Scientist: The target is a divalent cation transporter, possibly just one domain of it, and the binder is a nanobody.

Target sequence: MPTVYITAPSDVADEIARTLVEERLAACVNRVDCESTYRWDGAIHEDEEEILLAKTTEECYSALVEHVEALHPYDVPCIERFDETGVLDAFAAWREESVEPSDS

Starting nanobody: QVQLQESGGGLVQAGSSLRLACAATGSGIIVGNMGWYRQAPGKQRGMVAIIKASLRPFYADSVKGRFTISRDNAKNTVYLQMNSLKPEDTATYYCHAVVKPADGTPRSWRFYWGQGTQVTVSS

Numbering is sequential along each chain, with no antibody scheme applied. What does the site look like?

Colleague: The target offers an acidic helix carrying D11, V12 and E15, another helix running from E66 to L71 into the H72–Y74 loop, and strands bearing Y38, W40, H45, D47 and E49. The nanobody's CDR3 reaches the strands, the loop and the acidic helix, while CDR1 and CDR2 lie around A70. All structures here are modelled, so every binding effect is a prediction rather than a measurement.

Scientist: Can N33Y, in CDR1, be regarded as beneficial for engaging the target?

Colleague: No, it is predicted to be detrimental. The binder's N33 hydrogen-bonds to the target backbone at A70, L71 and H72. Tyrosine rests against L71 and H72 but keeps only the L71 bond, and the binder's K52 trades its bond to A70 for packing. A compact amide probably suits this exposed backbone better than a ring. The starting design remains the current lead.

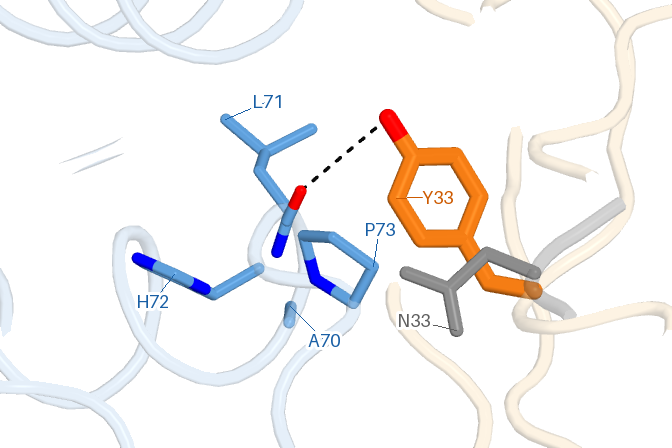
N33Y beside target A70–P73, with the old side chain gray, the new one orange and the target's residues blue. Throughout, dashed lines are the polar contacts of just the one model drawn; only those that persist from model to model count as bonds in the text.

Scientist: Does N33K/T105Y, spanning CDR1 and CDR3, improve binding?

Colleague: No, it is a large predicted regression, with no reliable placement of the binder. It removes both the N33 amide and the threonine that hydrogen-bonds to target Y38 and D47. Either larger replacement could be responsible.

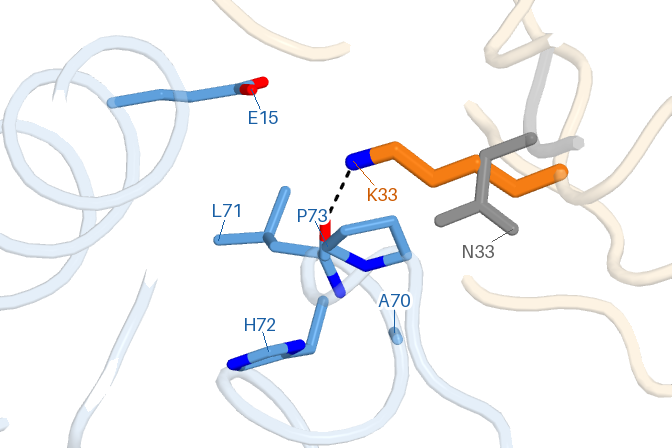
N33K with target E15 and A70–P73.

Scientist: After V98L/F111E, both in CDR3, does binding go down?

Colleague: No, predicted binding goes up. Leucine keeps valine's contact with target P73 and also reaches V12, plausibly filling a hydrophobic gap. E111 retains the backbone hydrogen bond to target D11 but gives up phenylalanine's packing on V12 and E15, and puts a negative charge near D11. Leucine is easier to rationalize, but neither change is tested alone. This candidate becomes the current lead.

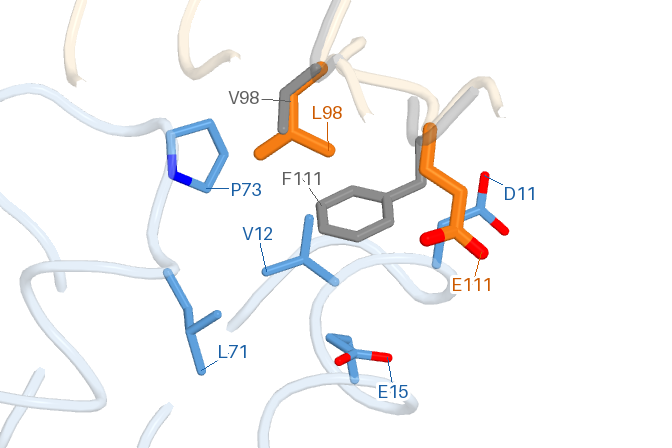
V98L and F111E with target D11, V12, E15, L71 and P73.

Scientist: Up, down or flat: binding after D103N in CDR3?

Colleague: Flat, in the prediction. Neither side chain holds a lasting contact with the target, which may be why the charge matters little. Nearby contacts shuffle, with target Y74 meeting the binder's P106 instead of R107. The change is not kept.

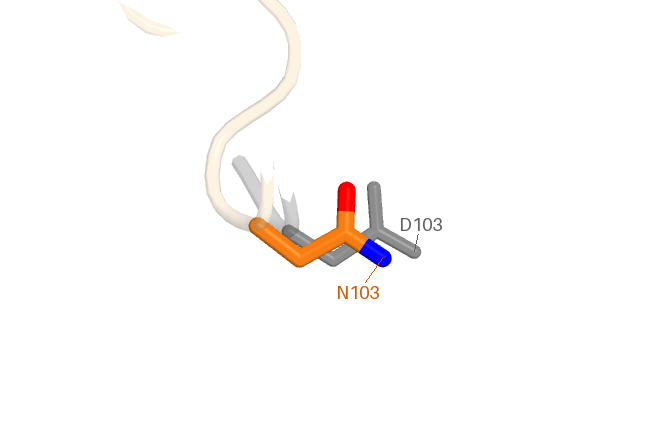
D103N, with no target residue close enough to draw.

Scientist: Is R110K, also in CDR3, beneficial?

Colleague: No, it is predicted to be inconsequential. Arginine forms a salt bridge with target D11, whereas lysine only grazes it. That bridge seems dispensable, at least while the positive charge remains. The current lead keeps R110.

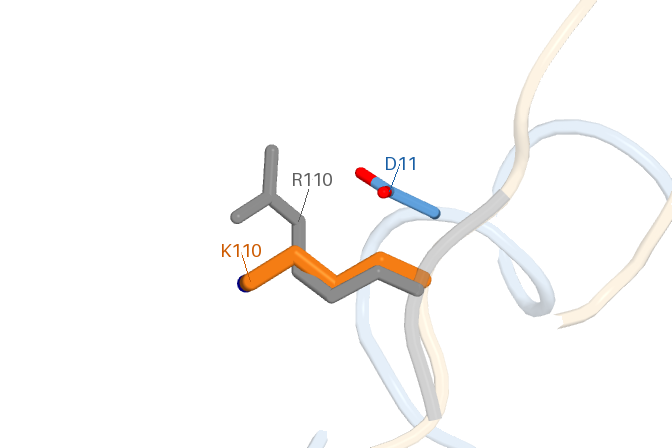
R110K beside target D11.

Scientist: Does the CDR3 pair L98I/P106R represent an improvement?

Colleague: No, a large regression is predicted, and the complex has no dependable pose. L98 lies against target V12 and P73, and P106 against the rings of Y38 and W40. Isoleucine branches closer to the backbone, while arginine replaces a rigid ring with a long charged chain. Either could spoil the fit.

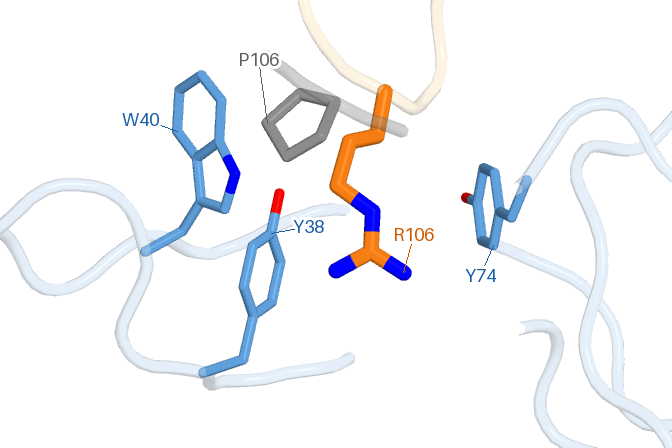
P106R with target Y38, W40 and Y74.

Scientist: Does binding drop with N33F/W109Y, in CDR1 and CDR3?

Colleague: Yes, predicted binding drops sharply, and the model cannot settle on a pose. Phenylalanine's side chain cannot make N33's hydrogen bonds, and tyrosine offers less surface than the tryptophan covering target P73 and Y74. Their effects cannot be separated.

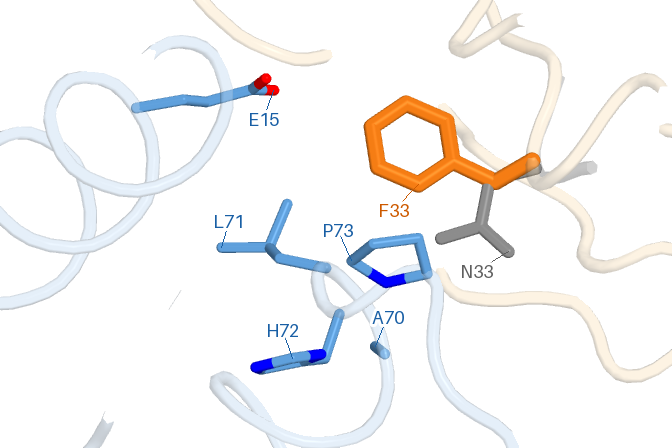
N33F with target E15 and A70–P73.

Scientist: Up, down or flat for N33E alone?

Colleague: Far down, by prediction, with no trustworthy pose. In the current lead, N33 bonds to the target backbone at A70 and L71. Helix ends like this expose carbonyl oxygens, which welcome an amide's hydrogen-bond donor. Glutamate is longer, negative and ordinarily cannot donate, a likely mismatch.

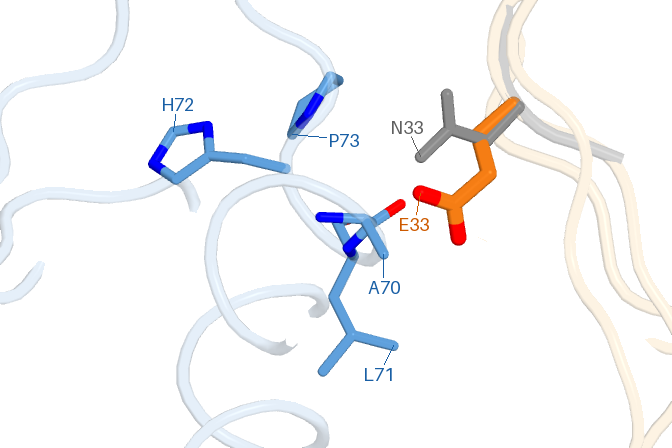
N33E laid onto the earlier design's pose, beside target A70–P73.

Scientist: Can P106S/R107K, in CDR3, be regarded as helpful?

Colleague: No, it is predicted to be highly detrimental. Serine loses proline's packing on target Y38 and W40. R107 lies along target Y38, D47 and Y74 and forms a salt bridge with E49, but lysine merely brushes H45–D47. The binder shifts, and a new bridge from its R56 to target E69 does not compensate. Keeping the positive charge is not enough in this pair.

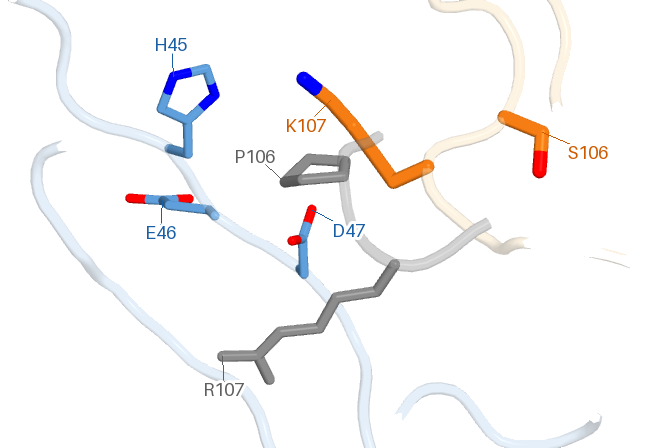
P106S and R107K near target H45, E46 and D47, with the old binder laid onto the new pose.

Scientist: Is I50T/A53P, in CDR2, an improvement?

Colleague: Yes, a predicted improvement. Position 50 moves its contact from target L71 to A70, and the binder's K52 also settles against A70, although the R110 bridge to target D11 disappears. Position 53 has no stable target contact before or after. Proline might stiffen the loop, or the smaller threonine might let it seat better. Both go into the current lead.

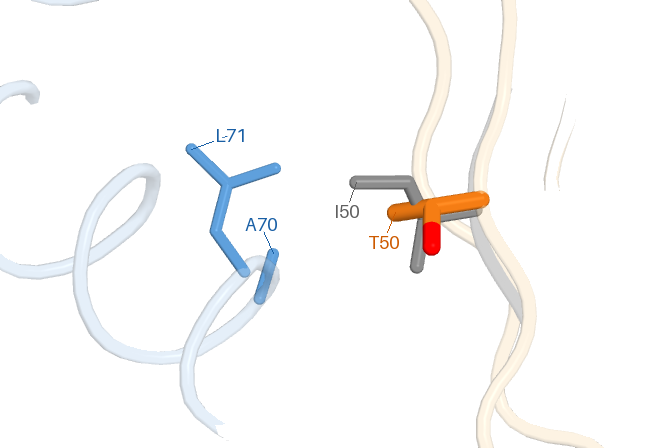
I50T beside target A70 and L71.

Scientist: After P101K, in CDR3, does binding go down?

Colleague: No, it is predicted to rise. Neither residue makes a persistent target contact, so the effect appears indirect. The binder's W109 gains target P9, R110 regains its bridge to D11, and P106 takes over H45 from T105. The loop may sit better, or a positive charge may suit this acidic target. K101 joins the current lead.

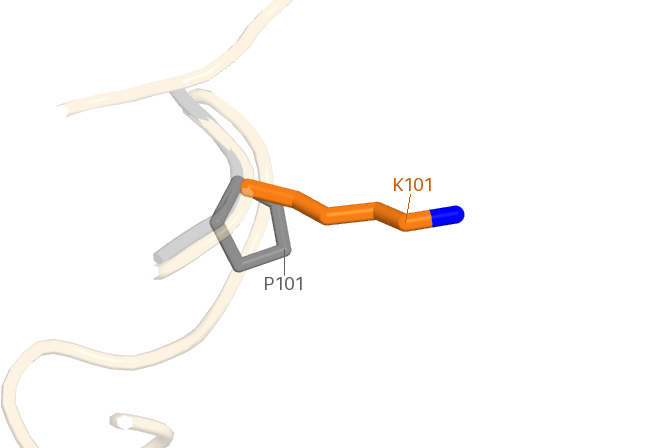
P101K, with no target residue near enough to show.

Scientist: Up, down or flat with P106G/R107T?

Colleague: Predicted binding is far down, and no convincing pose emerges. Glycine gives up the CDR3 proline's rigidity and its packing on target Y38, W40 and H45. Threonine lacks arginine's reach and its charge for pairing with E49. Both losses could contribute.

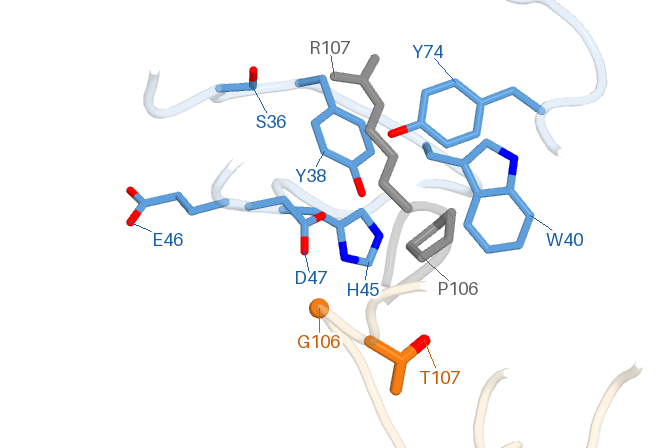
P106G and R107T laid onto the earlier design's pose, near target Y38, W40, H45, D47 and Y74.

Scientist: Does R56K/F58N, in CDR2, benefit target engagement?

Colleague: No, the predicted harm is large. In the current lead, R56 forms a salt bridge with target E69, and F58 spreads across E66, H67 and A70. Lysine loses the bridge, and asparagine touches only A70. The grip on this helix seems important, though I cannot divide the blame.

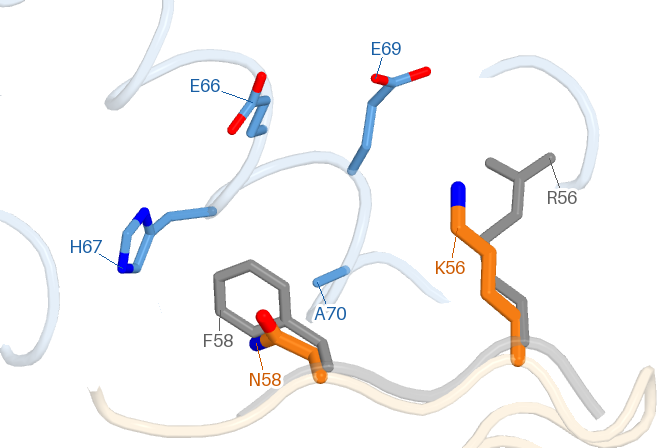
R56K and F58N with target E66, H67, E69 and A70.

Scientist: Does L98W/P106Y, in CDR3, improve binding?

Colleague: No, it is a major predicted regression. Tryptophan still meets target V12 and P73, but tyrosine leaves proline's aromatic patch and scarcely reaches D47. The binder's N33 loses its bond to target L71, and its framework Y37 stops packing on E15. Despite new backbone bonds from CDR2, the added bulk seems to unsettle the interface.

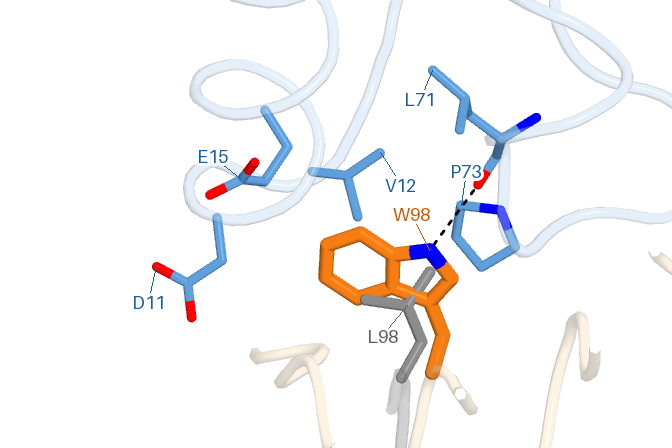
L98W with target D11, V12, E15, L71 and P73.

Scientist: Does binding fall after T50K/R107A, in CDR2 and CDR3?

Colleague: Yes, predicted binding falls. K50 trades contact with target A70 for L71 and gains a salt bridge with E15. Alanine still touches target D47 and E49, but loses the E49 bridge and the packing on Y38 and Y74. N33 also loses its bond to target H72. Whatever the new bridge offers, it does not rescue the pair.

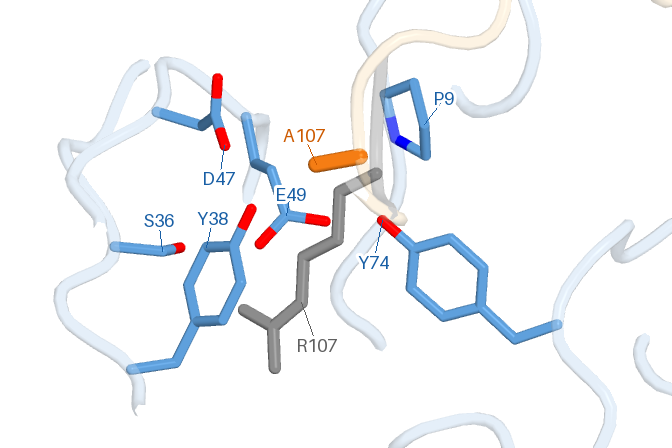
R107A with target Y38, D47, E49 and Y74.

Scientist: Up, down or flat for P106D by itself?

Colleague: Far down in the prediction. Aspartate holds no contact where proline nestles against target Y38, W40 and H45. The pose shifts, and N33 loses its bonds to target L71 and H72. This isolates position 106, where proline probably supplies both loop shape and a nonpolar face for the rings.

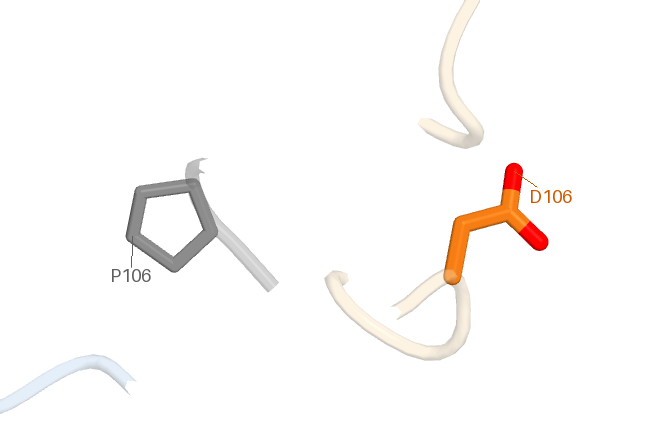
P106D with the old binder laid onto the new pose and no target residue close enough to draw.

Scientist: Can V31I/E111F, in CDR1 and CDR3, be considered beneficial?

Colleague: No, it is predicted to be strongly detrimental. Position 31 makes no steady contact either way. Restoring phenylalanine keeps the backbone bond to target D11, packs against E15 and removes the like-charge clash with both, which sounds favorable. Yet N33 loses its bond to target L71, and T105 its bond to D47. The local contacts do not explain the result, and either change could be behind it.

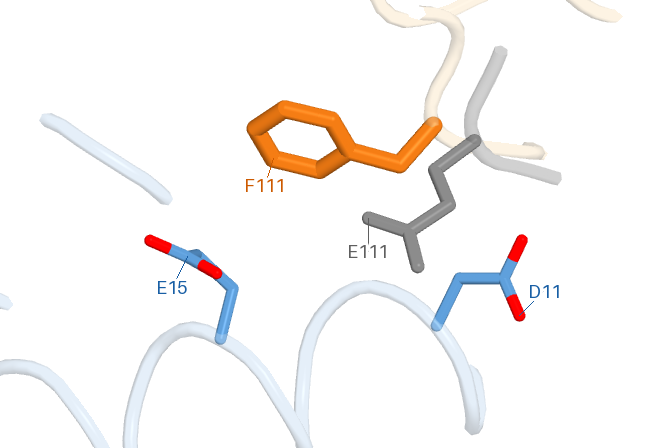
E111F beside target D11 and E15.

Scientist: Does R56L/P106S, in CDR2 and CDR3, represent an improvement?

Colleague: No, predicted binding is much worse. Leucine cannot form the salt bridge with target E69, and serine keeps W40 but loses Y38 and H45. That fits a preference for proline, although the lost bridge may matter too.

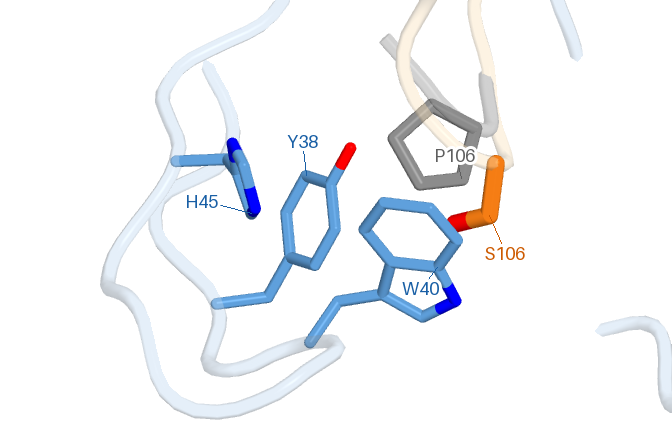
P106S with target Y38, W40 and H45.

Scientist: Which design comes out best overall?

Colleague: The one carrying I50T/A53P/V98L/P101K/F111E. Its predicted binding is far better than the starting design's, and its interface is modelled with confidence.

Final nanobody: QVQLQESGGGLVQAGSSLRLACAATGSGIIVGNMGWYRQAPGKQRGMVATIKPSLRPFYADSVKGRFTISRDNAKNTVYLQMNSLKPEDTATYYCHALVKKADGTPRSWREYWGQGTQVTVSS

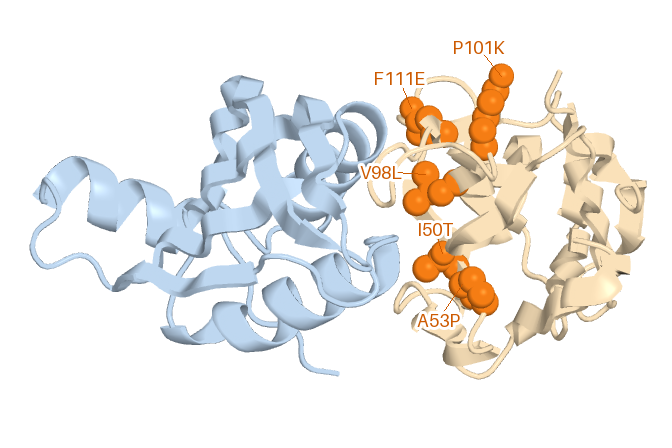
The whole final complex, with the target pale blue, the binder pale orange and side chains that differ from the start as orange spheres.

Scientist: So what does this target want from a binder?

Colleague: The predictions favor a small neutral amide at binder position 33 for the target's A70–H72 backbone, and proline at 106 against Y38, W40 and H45. Single changes support both.

Paired changes suggest keeping arginine at 107 for target E49 and the neighboring tyrosines, arginine at 56 for E69, and an aromatic ring at 58 over E66, H67 and A70. The best model also places the binder's L98 against target V12 and P73, W109 over P9, P73 and Y74, T105 at D47, T50 at A70, and K52 along the backbone at E69 and H72. Away from direct contact, lysine is favored over proline at 101, while modest changes at 103 and 110 are tolerated.

Avoid bulky or charged replacements at 33, and avoid giving up P106. Do not judge by charge alone, either: a candidate can gain a salt bridge and still fare worse, while the best prediction keeps the binder's E111 beside the target's acidic D11 and E15.